Mutating a minibinder against glutaredoxin

The target is glutaredoxin from Alphaproteobacteria.

Target sequence: MTAKVEIYTKFGCPYCVRAMHLLDTKGVAYSEYDVTMGGAKRDEMVARAPGARTVPQIFINDVAIGGSDDLRELDYEGKLDSLLAVAGN

Starting binder sequence: HRRARRRRLGRQFKRQMIGLIDEYKESGGSSRVLERMARLVKDHLLAIGEYIDAELFLRMLSQAKNDEQKAIVVLDWAKYRFKKDAEAEAD

Predicted starting complex, target first:
């Protein structure tokens, strides 16, 4: 199967849409969690990425990747494709 | 010189956008001023060759249900460009 990819986003967020666009170009399925209004998913995001208060927050196979710039850096370094190729559970 | 042109465009965009943001605040949230701000974001993205970002911006803007949501989109994209344009100047 494919990697488990999760992204926490807010409405109007340019970094979020750029991150999702990059994932789209890779052809991977991902779960988008909209945290615009806070709630349980925002609490989950904060718990999973201590110190992170901004969106997007991206997880690949439960590993915290960081945000849009972190995802882009992995892709630039040639590391993103292999991360996405590792099957999640 | 493409870097020099891009830096000039970034400074021009920031100057013009700050002026429109001030005008928007003074007007109590004029829809007409907001539309000018949105056009400035789009025109700047096209001018600096960020065609994919221009499409993403316009798509997100089309999803805004009212002026309040439209303003969120426009202002967040302006802030994003202020940061990215400033990074290009540091290069």
């Amino acid at each position: 199967m494919t990697a488990k990819v999760e992204i926490y986003t807010k409405f109007g967020c340019p970094y979020c849409v750029r991150a999702m666009h990059l994932l789209d170009t890779k052809g991977v399925a991902y779960s988008e969690y909209d945290v615009t209004m806070g709630g349980a998913k925002r609490d989950e995001m904060v718990a999973r990425a201590p110190g992170a208060r901004t969106v997007p927050q991206i997880f690949i196979n439960d590993v915290a990747i960081g945000g849009s710039d972190d995802l882009r850096e992995l892709d630039y370094e040639g590391k993103l494709d292999s991360l996405l190729a590792v099957a999640g559970n | 010189h493409r870097r020099a042109r891009r830096r000039r465009l970034g400074r021009q965009f920031k100057r013009q956008m700050i002026g429109l943001i001030d005008e928007y605040k003074e007007s109590g949230g004029s829809s007409r001023v907001l539309e000018r701000m949105a056009r400035l974001v789009k025109d700047h993205l096209l001018a600096i060759g960020e065609y994919i970002d221009a499409e993403l911006f316009l798509r997100m803007l089309s999803q805004a249900k009212n002026d309040e949501q439209k303003a969120i989109v426009v202002l967040d994209w302006a802030k994003y460009r202020f940061k990215k344009d400033a990074e290009a100047e540091a290069d």

Every structure and every effect on binding described here is a computer prediction, not a measurement.

1. What do the binder mutations M60→W, Q69→M and D76→L do together? M60 touches the target's G12 and V17, Q69 its F11, and D76 its G12 and P14. The result is a predicted loss against the starting binder, which remains the baseline. The design cannot be placed reliably on the target, and no one mutation can be blamed.

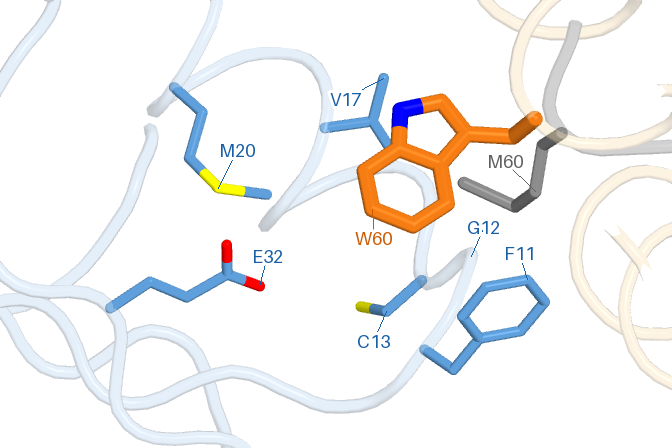
M60→W near target G12, C13 and V17, with the old side chain in gray, the new one in orange and target residues in blue. Only one of the repeated predictions is pictured each time, with dashes for its possible hydrogen bonds; some don't hold up in repeat predictions, and the text doesn't count them.

2. How does the binder fare with L56→Q, V73→K and D76→G? L56 lies against target V17 and H21, V73 against F11, and D76 against G12 and P14. This design is predicted to bind far more weakly, and its position is uncertain. Making two nonpolar contacts polar may be costly, and glycine could also loosen helix 4.

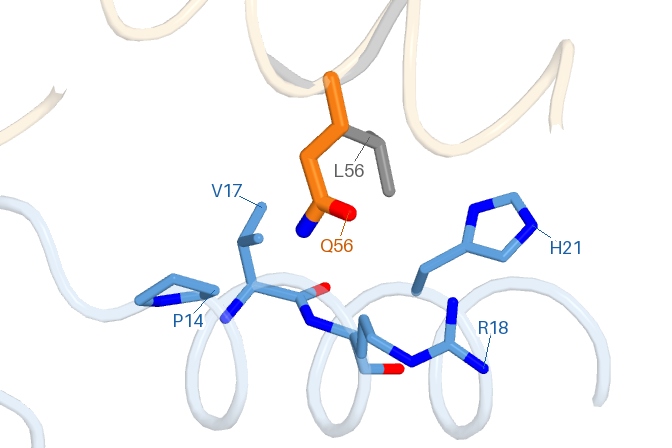
L56→Q, overlaid on the baseline's pose, near target V17, R18 and H21.

3. What about L56→S alone, at the helix 3 leucine that meets target V17 and H21? A large predicted loss follows, with no dependable bound arrangement. Serine is probably too small and polar to cover this patch as leucine does.

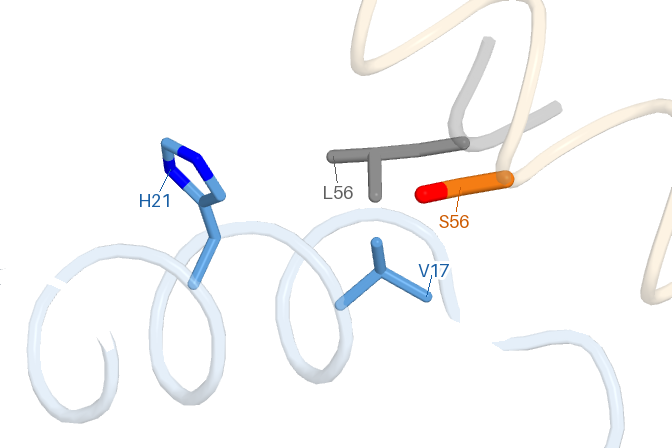
L56→S beside target V17 and H21.

4. What comes of K84→D, which reverses a positive charge on helix 4 close to the target's positive R72? It is expected to reduce affinity sharply, and the new contacts cannot be trusted. The target's acidic D69 is also nearby, so aspartate may introduce a repulsion where lysine offers an attraction.

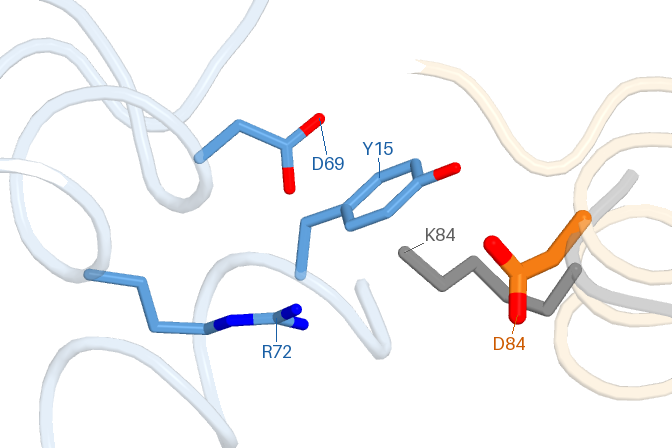
K84→D with target Y15, D69 and R72.

5. How do D53→P, M60→I and D76→E work in combination? D53 forms a salt bridge with target R18, while M60 and D76 between them cover target G12, P14 and V17. The design underperforms in silico and finds no convincing placement. Proline removes the bridging charge and may distort helix 3, though its share of the loss is unknown.

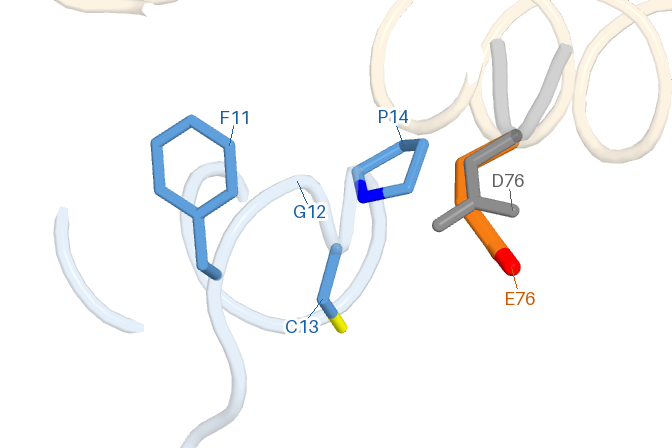
D76→E, overlaid on the baseline's pose, near target F11, G12, C13 and P14.

6. What happens with D53→R, M60→Y and I72→W? D53 pairs with target R18, M60 meets G12 and V17, and I72 rests on F11. The predicted loss is large, leaving the bound geometry unresolved. Arginine may repel target R18, and the two aromatic rings may crowd the interface, but these effects cannot be separated.

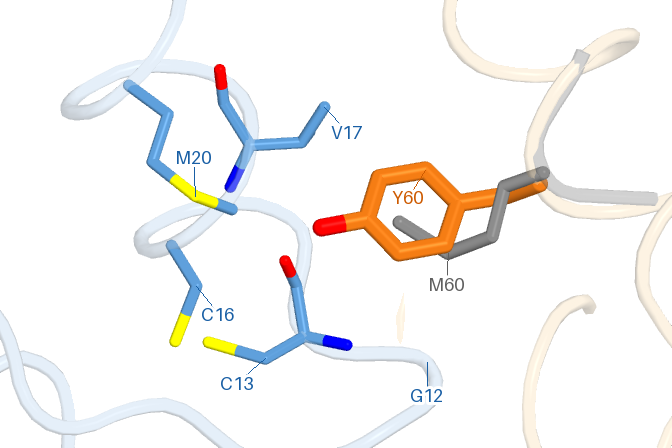
M60→Y, overlaid on the baseline's pose, near target G12, C13 and V17.

7. What is the effect of V41→I, at a helix 2 position with no lasting target contact? The design is predicted to bind more tightly and becomes the baseline. I41 makes no lasting contact either, so the interface does not explain the gain. The extra methyl group might improve packing within the binder.

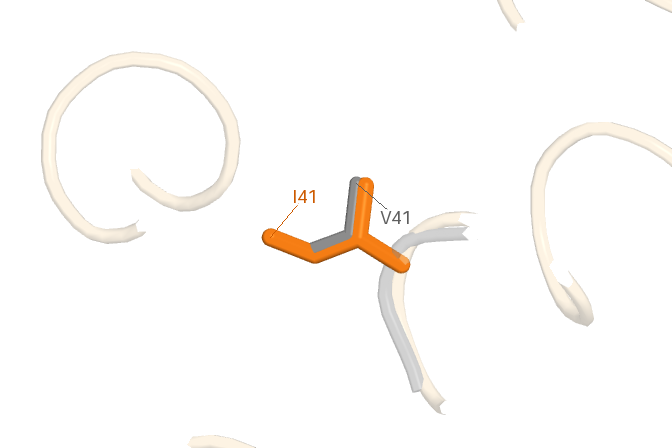
V41→I, with no target residue close enough to show.

8. How does D85→V compare, given that this helix 4 aspartate has no regular partner on the target? It underperforms the new baseline in silico and is dropped. Valine finds no partner either. The contacts offer no explanation, although valine's branched side chain is generally a poor fit for helices.

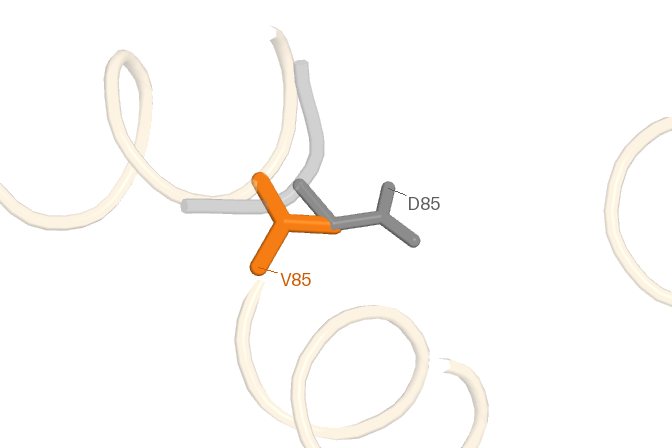
D85→V, with no target residue near enough to draw.

9. What does K83→W do where a helix 4 lysine just grazes target Y15? The design is predicted to bind more weakly. Tryptophan also only brushes Y15, so the mutation seems to give up a soluble, charged side chain without gaining useful aromatic packing.

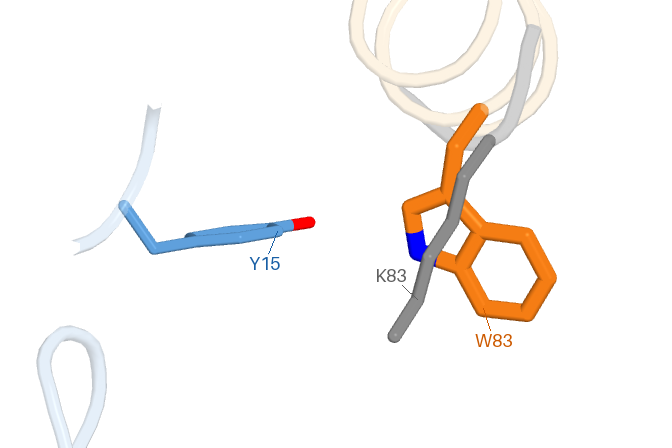
K83→W beside target Y15.

10. What follows from Q16→E, Y51→A and M60→S? Binder Q16 in helix 1 and Y51 in helix 3 lack consistent target contacts, while M60 touches target G12 and V17. The combination brings a predicted gain, and all three mutations join the baseline. E16 and A51 remain uninvolved at the interface, and S60 hardly reaches V17. Methionine's packing appears dispensable here, but the contacts do not reveal which mutation helps.

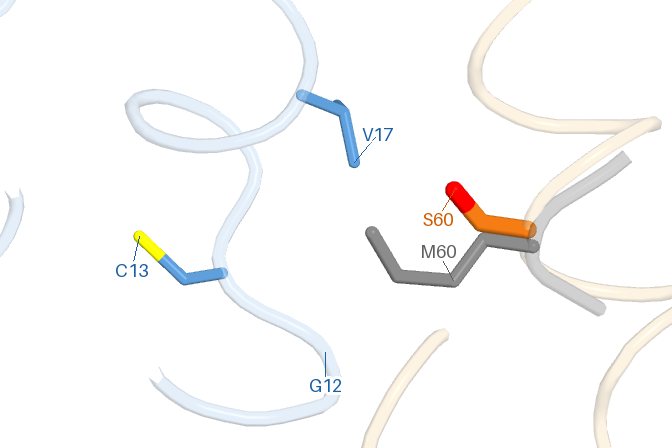
M60→S with target G12, C13 and V17.

11. How does the binder respond to D53→H, at the aspartate that bridges to target R18? The mutation is expected to reduce affinity greatly, and no reliable complex emerges. Histidine cannot supply a negative charge, which suggests that the salt bridge is an important anchor for helix 3.

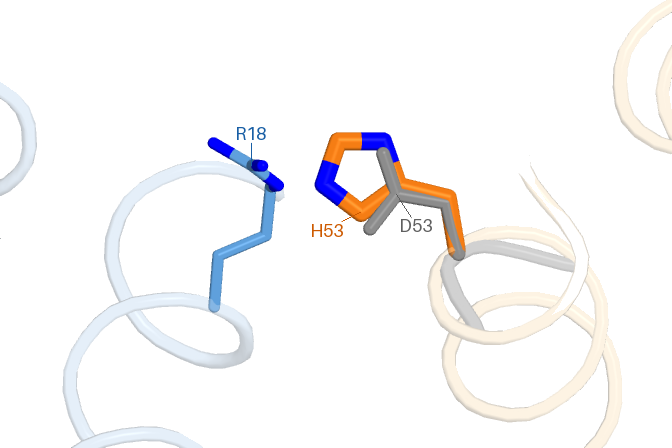
D53→H, overlaid on the baseline's pose, beside target R18.

12. What does V73→F do at the helix 4 valine resting on target F11? This design underperforms heavily in silico, with its docking left in doubt. Aromatic rings can pair well, but binder Q69 and I72 already flank F11, and there may be room only for a compact side chain.

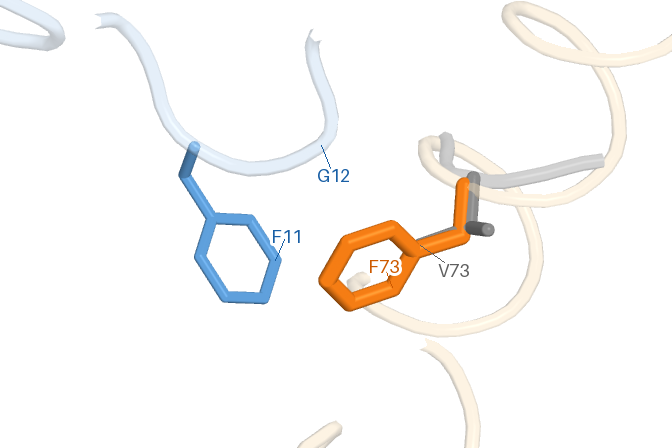
V73→F near target F11 and G12.

13. What changes with D76→N, where the baseline's aspartate lies against target P14? The design outperforms in silico and takes over as the baseline. N76 keeps the P14 contact and adds a hydrogen bond to the backbone of target G12. Asparagine is about the same size as aspartate but is neutral and can donate hydrogen bonds, which probably suits this loop better.

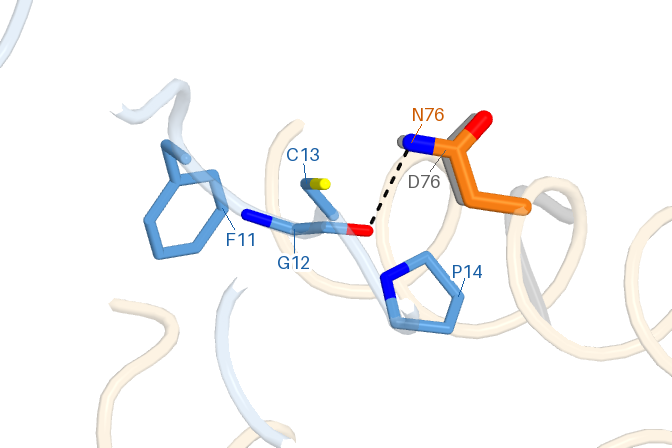
D76→N with target F11, G12, C13 and P14.

14. Where does I52→S lead, at the helix 3 isoleucine that leans on target H21? It gives a predicted loss. S52 makes only glancing contact with the histidine, suggesting that a larger nonpolar side chain is needed to cover the ring.

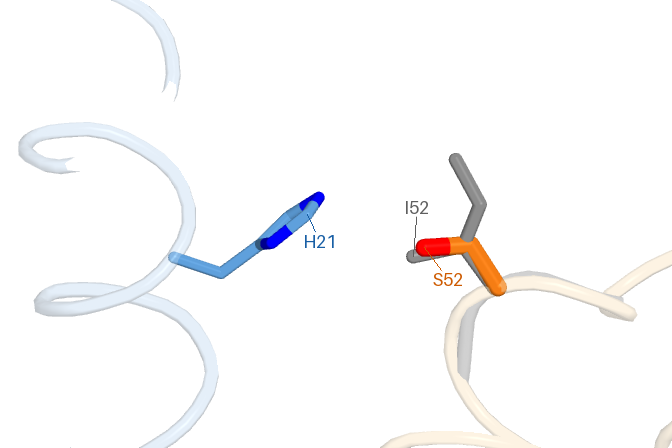
I52→S beside target H21.

15. What about S60→Q, replacing a serine that only skims target V17? Predicted binding is essentially unchanged, so the baseline keeps serine. Q60 touches target G12 and hydrogen-bonds to the backbone of C13, but binder I72 loses its contact with target F11. The new and lost interactions may cancel out.

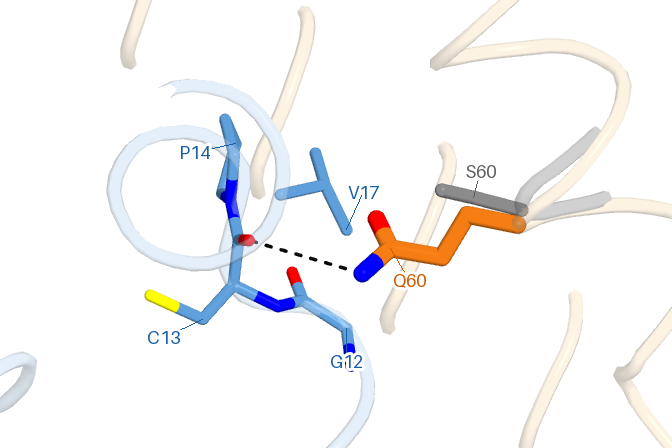
S60→Q with target G12, C13, P14 and V17.

16. How does Q69→M fare, at the helix 4 glutamine lying against target F11? The design is predicted to bind more weakly, and glutamine stays. M69 still meets F11, so the contacts leave the loss unexplained. A more hydrophobic side chain is not automatically a better neighbor for an aromatic ring.

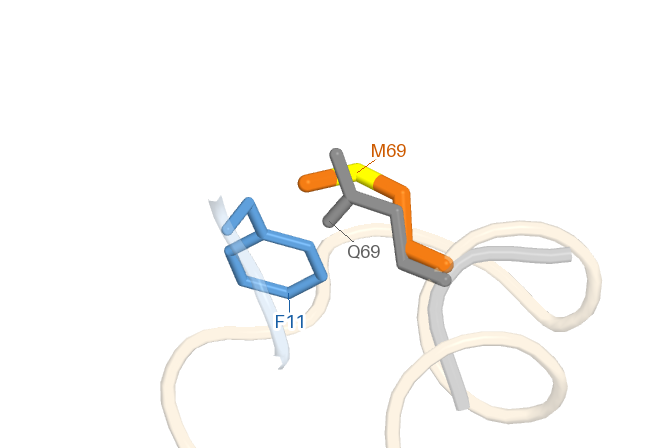
Q69→M beside target F11.

The best overall is design 13, which carries Q16→E, V41→I, Y51→A, M60→S and D76→N. It is predicted to bind far more tightly than the starting binder, and its interface is modelled with confidence.

Final binder sequence: HRRARRRRLGRQFKREMIGLIDEYKESGGSSRVLERMARLIKDHLLAIGEAIDAELFLRSLSQAKNDEQKAIVVLNWAKYRFKKDAEAEAD

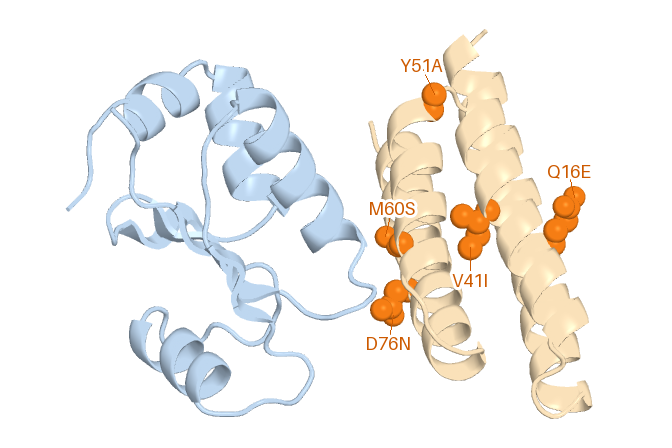
The whole final complex, with the target in pale blue, the binder in pale orange and the mutated side chains as orange spheres.

On binder helix 3, the predictions favor a negative charge at position 53 to pair with target R18. They also favor sizeable aliphatic side chains alongside it: I52 against target H21, and L56 against V17, R18 and H21. Position 60 accepts serine or glutamine about equally.

On helix 4, they favor Q69, I72 and a compact V73 around target F11, and a neutral amide at position 76 that reaches the target's G12 backbone. Lysine is preferred to aspartate at 84, and in the final model it forms a salt bridge with target D69 despite the nearby R72. The aromatic W77 covers target P14 and V17, while Y80 meets P14 and Y15 and hydrogen-bonds to R18, though neither is tested by mutation. Away from the interface, isoleucine is favored over valine at binder position 41.

The predictions argue against serine at 52 or 56, removing the charge at 53, and reversing it at 84. They also discourage adding bulk or hydrophobicity for its own sake, as with methionine at 69, phenylalanine at 73, tryptophan at 83 or valine at 85.